Engineer: Among the site's residues, a loop tryptophan stands out on this cystatin domain-containing protein from pineapple, Ananas comosus.

The target sequence is: MEKKNEEDDGDTSGEYTSEDDGYVWPDGTRRRTREEWARYHKQVEESEGFDVDLFLGTSEHGFTALTNFDDDDIIECTKAAIEHFNKENDASFRFVKIEKTTCLVVAGFWYYITFQAIDGEANLKIFQTITFYGLDHSIKIDLCRLKPGAT

The starting 80-residue minibinder is: MTKEEEKAYLEEQYKEAEEDLKLYQKQYKELKAFRKLARKDPNGQSPSAKQIFKAQSISYKHAIKDAKVLMKEIEQKLKQ

The two are predicted to dock like this:
């Protein structure tokens, strides 16, 4: 009886204008301010979608920064990406761990993954990949590269 | 700004908002269809998938409403 539901599908928002910053939706999240939107767009542009903040307390629009990226499908995508990179570049990197993931949902999961892999000389490198994961478990590697500007 | 320049600017803003609305409505419909299929697959029920679907659904509903609010405001200005 207690927690029940409340609904957060309440789209019974009160009136607001396009210039209101910080309006709070009936589901308890607030609209991002103009400054928060500007920061998001700058992050997307500068990181090519790989690195955005969590905008706590607001709705997530566009790229979503994942707080949990040890799911099997994300790991599978990452291993497929480094295998693809190795084949294309005659290399032998082995996956080490994921550093962060953002995601877009467009007819499937488009994962933007930043991860570590190690070469045969024990050098640790940081990679970026854009992978599509379909519900049929298909994986498409759109991009896998050494992260620009990493040491 | 002249009245004719202001009208042209408002018409451009309206067109951009209308394009955004159509895009968000299309993407929201695709998200709902994808979420329905994902419920039949164990990988679509992972903690990350549930986080993503909930967050994206809320976000599209909000973006659609924002676009409609902006379009209504621009329509009112164009009628002045």
């Amino acid at each position: 009886m207690e927690k029940k539901n409340e609904e957060d599908d309440g789209d019974t928002s009160g009136e607001y204008t396009s210039e209101d910053d910080g309006y709070v939706w009936p589901d308890g999240t607030r609209r991002r301010t103009r400054e928060e939107w500007a920061r998001y767009h700058k992050q997307v542009e500068e990181s090519e979608g790989f690195d955005v903040d969590l905008f706590l307390g607001t709705s997530e629009h566009g790229f979503t920064a994942l707080t949990n990226f040890d799911d099997d499908d994300i790991i599978e995508c990452t291993k497929a990406a480094i295998e693809h990179f190795n084949k294309e570049n005659d290399a032998s990197f082995r996956f080490v761990k994921i550093e962060k993931t953002t995601c877009l949902v467009v007819a499937g999961f488009w994962y933007y993954i930043t991860f570590q892999a190690i070469d045969g000389e024990a050098n640790l490198k940081i990679f970026q990949t854009i992978t599509f994961y379909g519900l049929d478990h298909s994986i498409k590697i759109d991009l896998c590269r050494l992260k620009p500007g990493a040491t | 700004m002249t009245k004719e320049e202001e009208k042209a600017y408002l018409e451009e803003q309206y067109k951009e908002a209308e394009e955004d609305l159509k895009l968000y409505q299309k993407q929201y419909k695709e998200l709902k269809a994808f979420r329905k299929l994902a419920r039949k697959d164990p990988n679509g029920q992972s903690p990350s998938a549930k986080q993503i679907f909930k967050a994206q659904s809320i976000s599209y509903k909000h973006a659609i409403k924002d676009a409609k609010v902006l379009m209504k405001e621009i329509e009112q200005k164009l009628k002045q």

Analyst: Each target–binder complex here is a computed model, so structures and outcomes alike are predictions rather than measurements.

Engineer: The start is our current lead. Its Asp66, on helix 2, hydrogen-bonds to target Tyr16, rests against Trp25 and forms a salt bridge with Arg31. Binder Lys61 has no steady partner. What does K61Q+D66S do?

Analyst: It is predicted to be harmful, leaving no reliable binding pose. Serine cannot keep the salt bridge, a plausible cause, though neither swap is isolated.

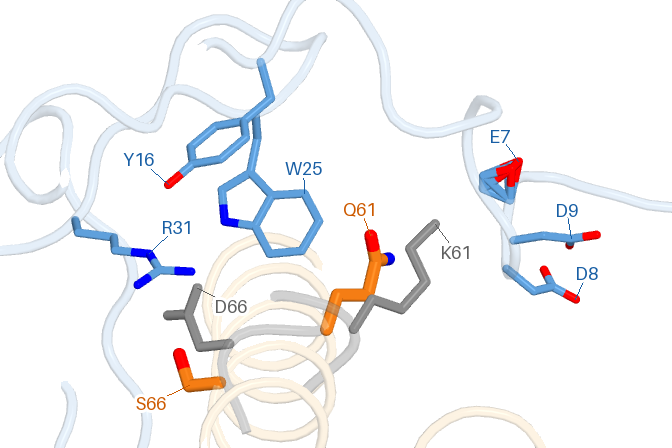
D66S and K61Q near target Tyr16, Trp25 and Arg31, with old side chains gray, new ones orange and target residues blue. Only one of the repeated predictions is pictured each time, with dashes for its possible hydrogen bonds; some don't hold up in repeat predictions, and the text doesn't count them.

Engineer: In the binder's loop, Asp41 hydrogen-bonds to target His137, while Leu70 on helix 2 grazes target Ser18. And D41N+L70I?

Analyst: The pair is predicted to be harmless, without gain, so the current lead stays. Asn41 leans on target Leu135 instead, and Ile70 still grazes Ser18. That hydrogen bond appears replaceable.

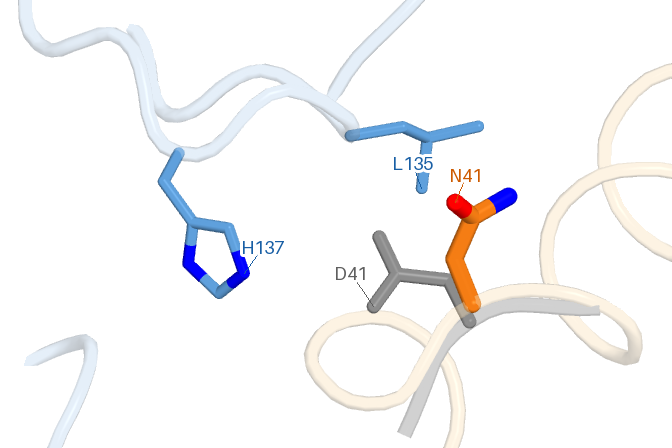
D41N beside target Leu135 and His137.

Engineer: A55G+D66V changes binder Ala55, which lacks steady contacts, and the aspartate facing target Arg31. What happens?

Analyst: The modelled interaction gets weaker, with no dependable placement. Valine carries no charge and glycine may loosen helix 2, so either could contribute.

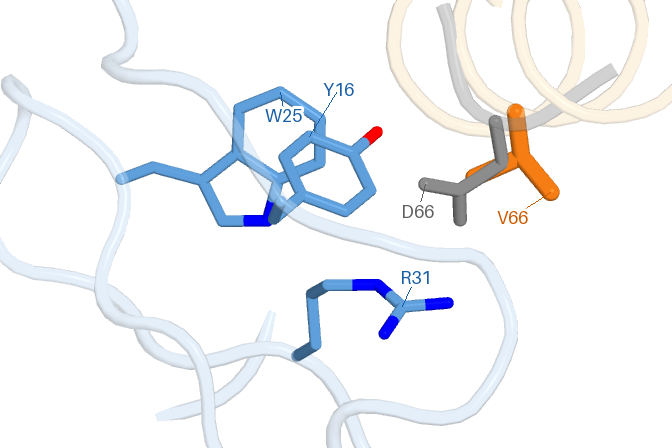
D66V laid onto the earlier pose, with target Tyr16, Trp25 and Arg31.

Engineer: Phe34 on helix 1 nestles against target Val105, Gly108, Phe109 and Leu135. How does F34W fare?

Analyst: It is inferior by the score, and its docking is uncertain. The larger indole ring may not fit this hydrophobic patch.

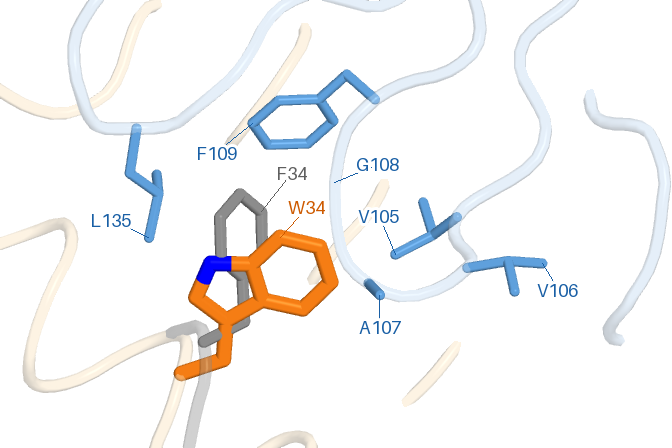
F34W among target Val105, Gly108, Phe109 and Leu135.

Engineer: Binder loop residue Ser46 hydrogen-bonds to target Asp71. What about S46D+K61A, which also replaces the unpartnered lysine?

Analyst: This mutant is predicted to be harmful and finds no clear pose. Repulsion between the two aspartates seems likely, although K61A may contribute.

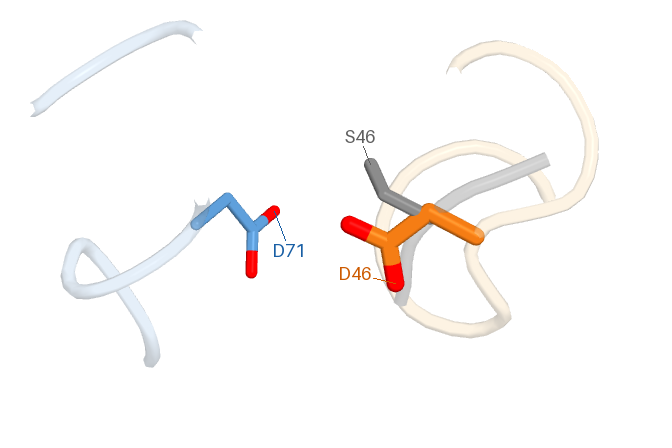
S46D laid onto the earlier pose, beside target Asp71.

Engineer: Gln51 on helix 2 hydrogen-bonds to target Thr67. What comes of Q51N?

Analyst: It is about level by the score and is not kept. The shorter Asn51 has no steady contact, but binder Ser59 now meets the target's own Ser59, and binder Tyr60 meets target His61, perhaps compensating.

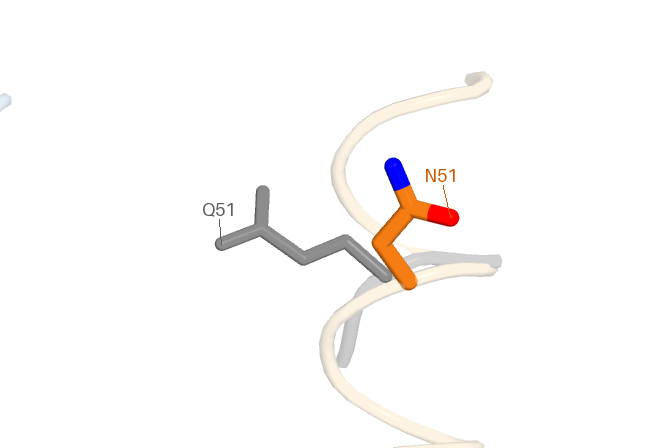
Q51N, with the old binder laid onto the new pose and no target residue close enough to draw.

Engineer: Glu73, late in helix 2, touches target Thr17 and hydrogen-bonds to Ser18. Suppose it changes along with the salt-bridging aspartate, in D66W+E73H?

Analyst: The modelled interaction weakens, and no trustworthy complex emerges. Two acidic side chains become rings, possibly disrupting both sets of polar contacts.

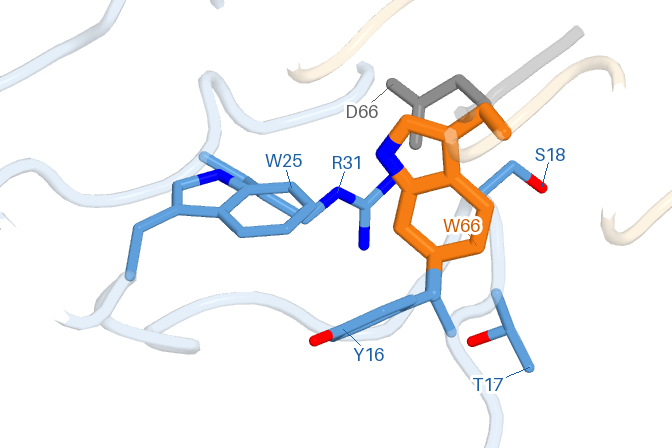
D66W near target Tyr16, Trp25 and Arg31.

Engineer: Earlier in helix 2, Pro47 brushes target Asn68 and Asp71, and Ile52 sits against target Leu66, Cys103 and Phe109. And P47K+I52D?

Analyst: That is inferior by the score, without a settled pose. Burying a charge among hydrophobic residues is probably costly, though the proline swap could also matter.

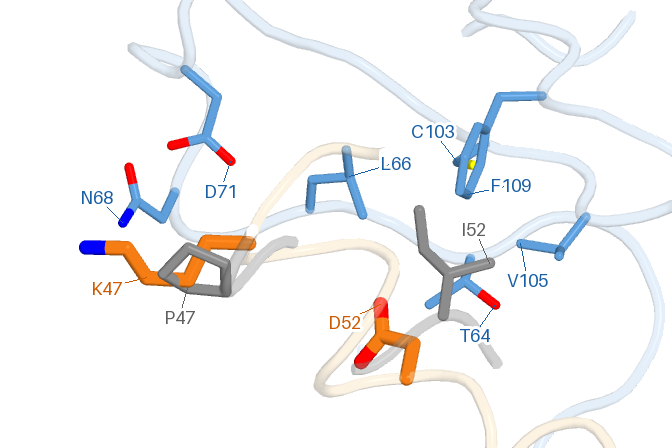
I52D and P47K with target Leu66, Asn68, Asp71, Cys103 and Phe109.

Engineer: What does D66W do alone, where the aspartate meets target Tyr16, Trp25 and Arg31?

Analyst: It is predicted to be harmful by itself, leaving the binder's position unclear. A bulky neutral ring presumably cannot replace a compact carboxylate paired with arginine.

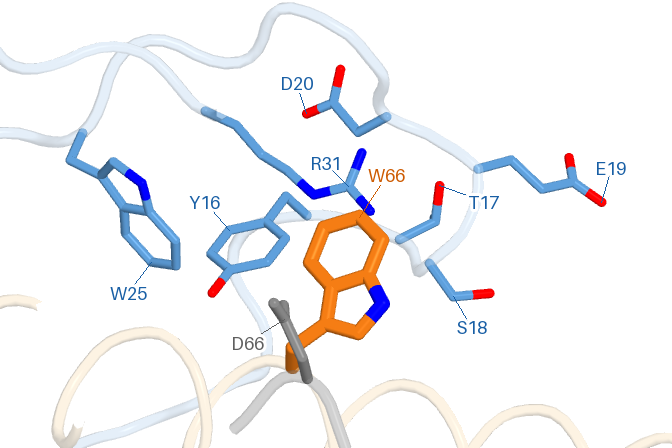
D66W with target Tyr16 through Asp20, Trp25 and Arg31.

Engineer: And E73Q, at the glutamate touching target Thr17 and Ser18?

Analyst: It is predicted to be harmless, and the current lead stands. Gln73 loses those contacts, and binder Leu31 loses its hold on target Val105. New contacts from binder Ala55 and Ile58 to target Ser59, and binder Tyr60 to target His61, may offset that.

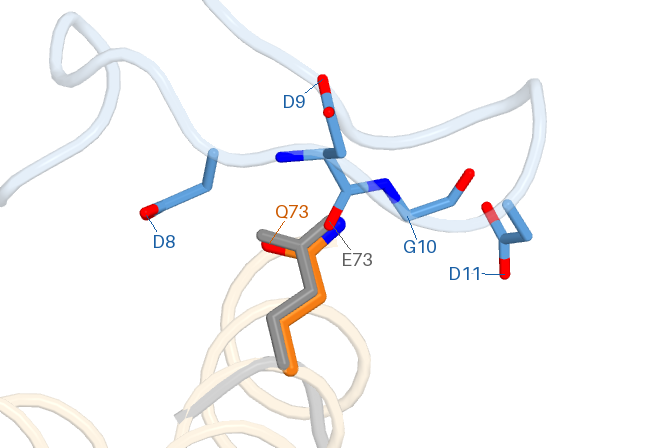
E73Q near target Asp8 through Asp11, with the old binder laid onto the new pose.

Engineer: I52G+D66Y replaces the isoleucine against target Phe109 and the aspartate paired with target Arg31. What follows?

Analyst: The modelled interaction gets weaker, with no credible arrangement. Losing hydrophobic packing, the salt bridge or both could explain it.

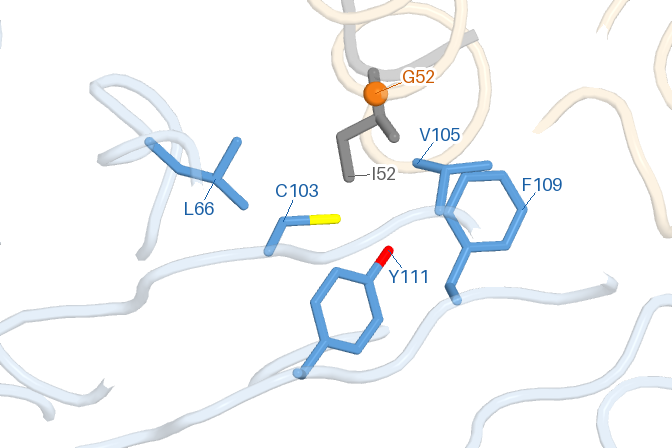
I52G with target Leu66, Cys103, Val105, Phe109 and Tyr111.

Engineer: His62 on helix 2 lies against target Trp25 and hydrogen-bonds to both it and Asp27. How about H62M?

Analyst: It is inferior by the score and cannot be placed reliably. Methionine offers bulk without a polar ring, suggesting that histidine's hydrogen bonds or flat shape matter.

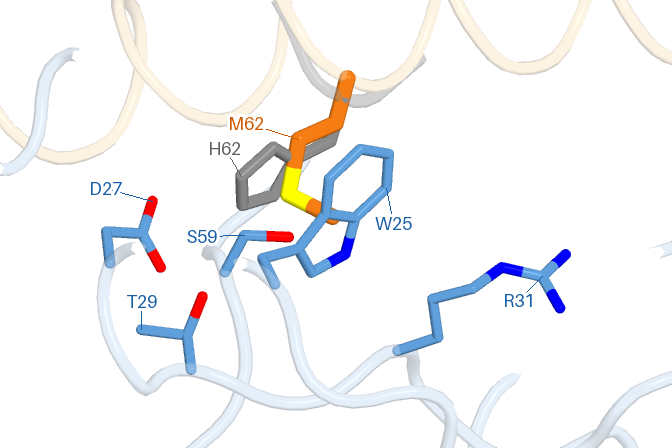
H62M laid onto the earlier pose, near target Trp25 and Asp27.

Engineer: Val69 on helix 2 touches target Tyr16 and Thr17, a turn from binder Glu73 and its bonds to target Ser18. And V69I+E73L?

Analyst: The pair is predicted to be harmful, and the pose is unresolved. Crowding by isoleucine or lost polarity at position 73 might be responsible; the contacts cannot say.

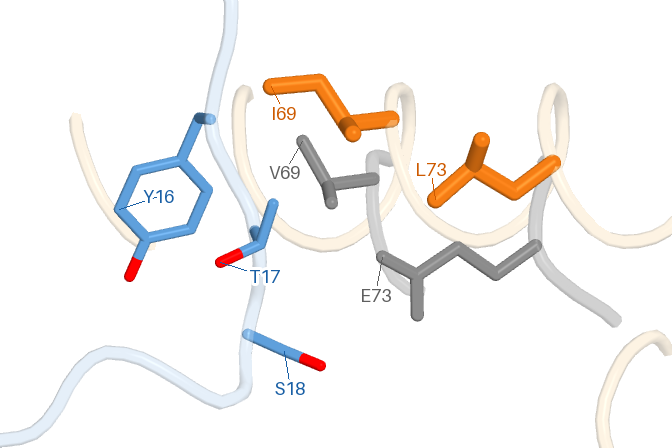
E73L and V69I beside target Tyr16, Thr17 and Ser18.

Engineer: D66E+E73F changes the aspartate paired with target Arg31 and the glutamate bonded to target Ser18. How does it compare?

Analyst: It is inferior by the score, with no convincing placement. Glu66 keeps the charge but may be too long, while Phe73 cannot make the old hydrogen bonds. Either swap could account for the loss.

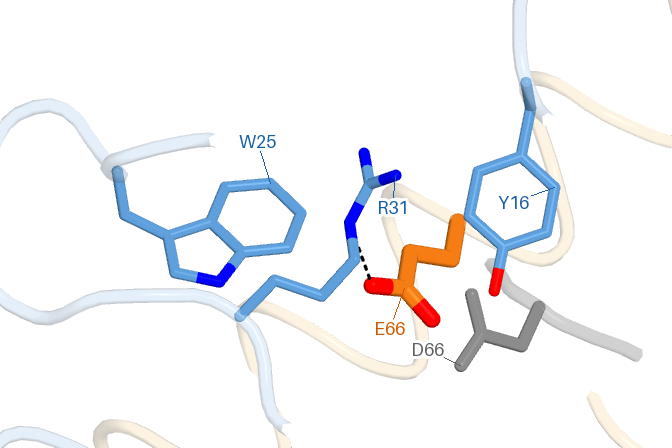
D66E beside target Tyr16, Trp25 and Arg31.

Engineer: Gly44, in the binder's loop, has no steady target contact. What does G44F do?

Analyst: The modelled interaction gets much stronger, and this mutant becomes the current lead. Phe44 settles against target Phe109, Tyr133 and Leu135, probably burying hydrophobic surface that glycine leaves open. Binder Gln51 also gains contact with target Thr64, while binder Leu31 eases off target Val105.

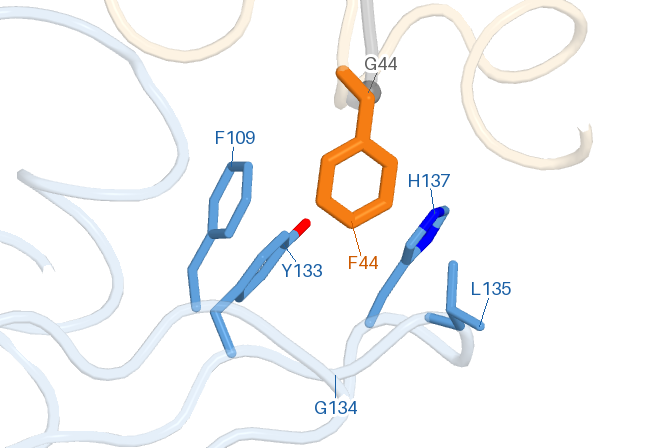
G44F with target Phe109, Tyr133 and Leu135.

Engineer: Binder His62 bonds to target Trp25 and Asp27, and binder Val69 rests on target Tyr16 and Thr17. What about H62I+V69F?

Analyst: It is far inferior to the current lead by the score, and no dependable pose remains. Isoleucine, like methionine, lacks histidine's polar ring, and Phe69 may crowd its neighbours. Their shares cannot be separated.

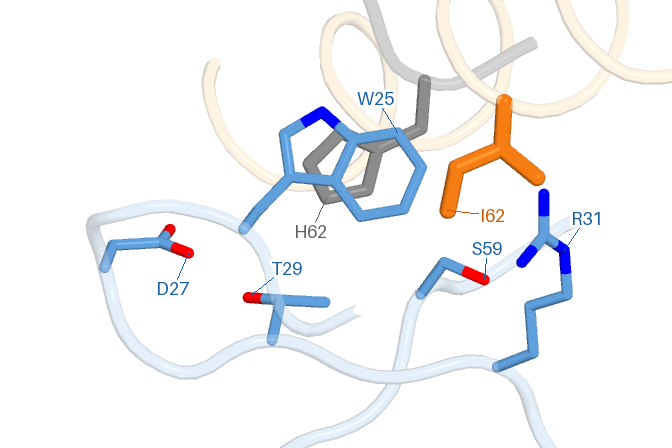
H62I near target Trp25, Asp27 and Ser59.

Engineer: Leu31 on helix 1 now only skims target Val105. And L31V?

Analyst: It is predicted to be harmful. Val31 has no steady partner and binder Gln51 leaves target Thr64, although binder Ile52 reaches target Val105 and binder His62 bonds to target Ser59. These mixed changes do not clearly explain the result.

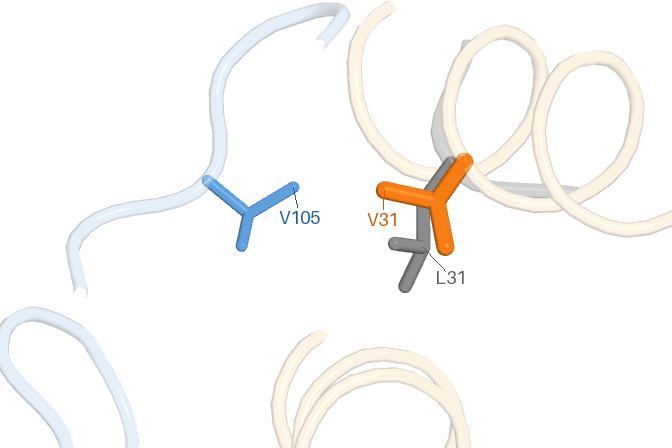
L31V beside target Val105.

Engineer: On helix 2, Gln56 hydrogen-bonds to target Thr64 and the backbone of Gly62, and touches Val105. Binder Ser59 grazes target Ser59. What does Q56N+S59A do?

Analyst: It is superior by the score, so both swaps join G44F in the current lead. Ala59 fits against target Glu60 and His61, while Asn56 keeps only the Val105 contact. Binder Gln51, Val69 and Glu73 lose packing against target Thr64, Thr17 and Ser18, respectively. Alanine's closer fit may outweigh those losses, but neither swap is isolated.

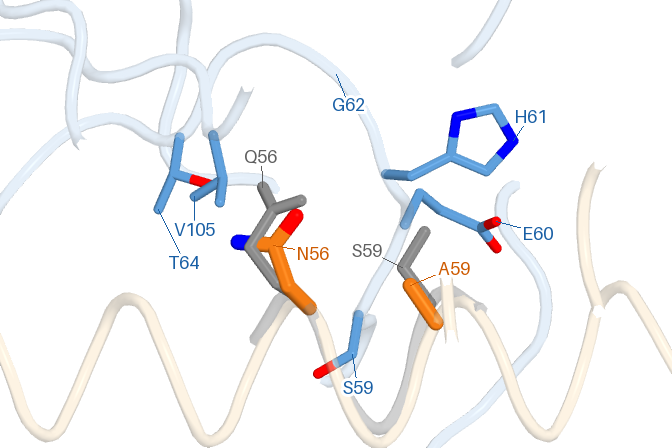
S59A and Q56N with target Glu60, His61, Gly62, Thr64 and Val105.

Engineer: That Ala59 lies against target Glu60 and His61, and binder Ala63, a turn along, brushes the same histidine. How does A59G+A63S fare?

Analyst: The pair is predicted to be helpful and is carried forward. Ser63 hydrogen-bonds to target His61, while Gly59 only skims target Ser59 through His61. Binder Phe44 adds target Gly134, binder Gln51 regains target Thr64 and Thr67, and binder Pro47 loses its packing against target Asn68. The serine's bond may help, perhaps with glycine making room, though the two effects cannot be told apart.

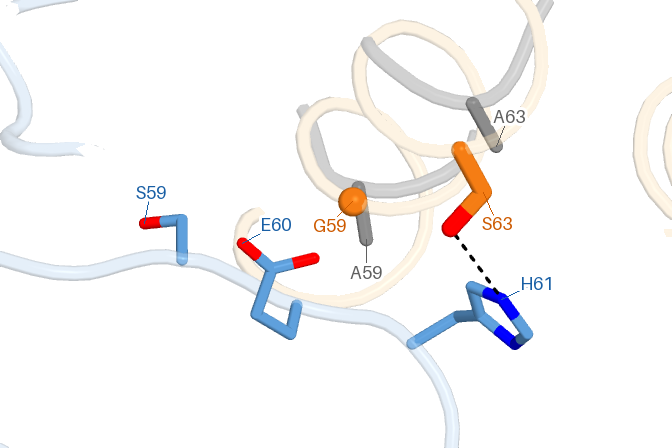
A59G and A63S beside target Ser59, Glu60 and His61.

Engineer: Which design ranks highest overall?

Analyst: That last mutant, which differs from the start by G44F+Q56N+S59G+A63S. It is far superior to the start by the score, and its interface is predicted with confidence.

Its sequence is: MTKEEEKAYLEEQYKEAEEDLKLYQKQYKELKAFRKLARKDPNFQSPSAKQIFKANSIGYKHSIKDAKVLMKEIEQKLKQ

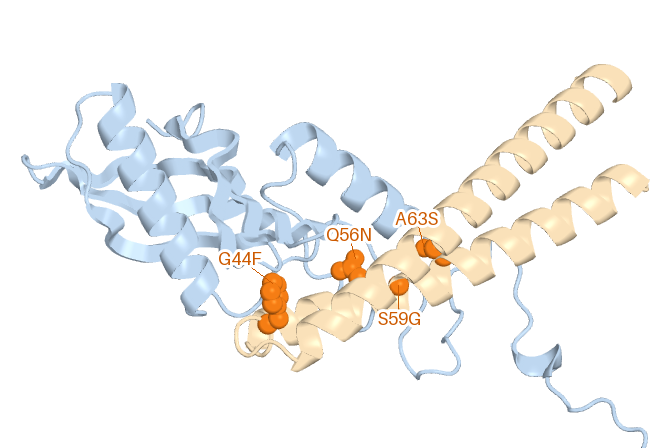
The whole final complex, with the target pale blue, the binder pale orange and side chains that differ from the start as orange spheres.

Engineer: What does this target want from a binder?

Analyst: The predictions favor hydrophobic cover around target Phe109, supplied by binder Phe34, Phe44 and Ile52, with Phe44 giving the clearest gain. Around target Trp25, they favor binder His62 bonded to target Asp27, and binder Asp66 paired with target Arg31 and Tyr16. Near target His61, they favor the compact Asn56, Gly59 and Ser63 as a set. They also support keeping binder Leu31, Val69, a neutral Ser46 facing target Asp71 and a polar side chain at position 73.

They disfavor tryptophan at binder position 34 and nonpolar replacements for His62. Every mutant lacking Asp66 or Ile52 also ranks lower, though most carry a second swap. Conservative amide swaps at binder positions 41, 51 and 73 appear tolerated, with no predicted gain.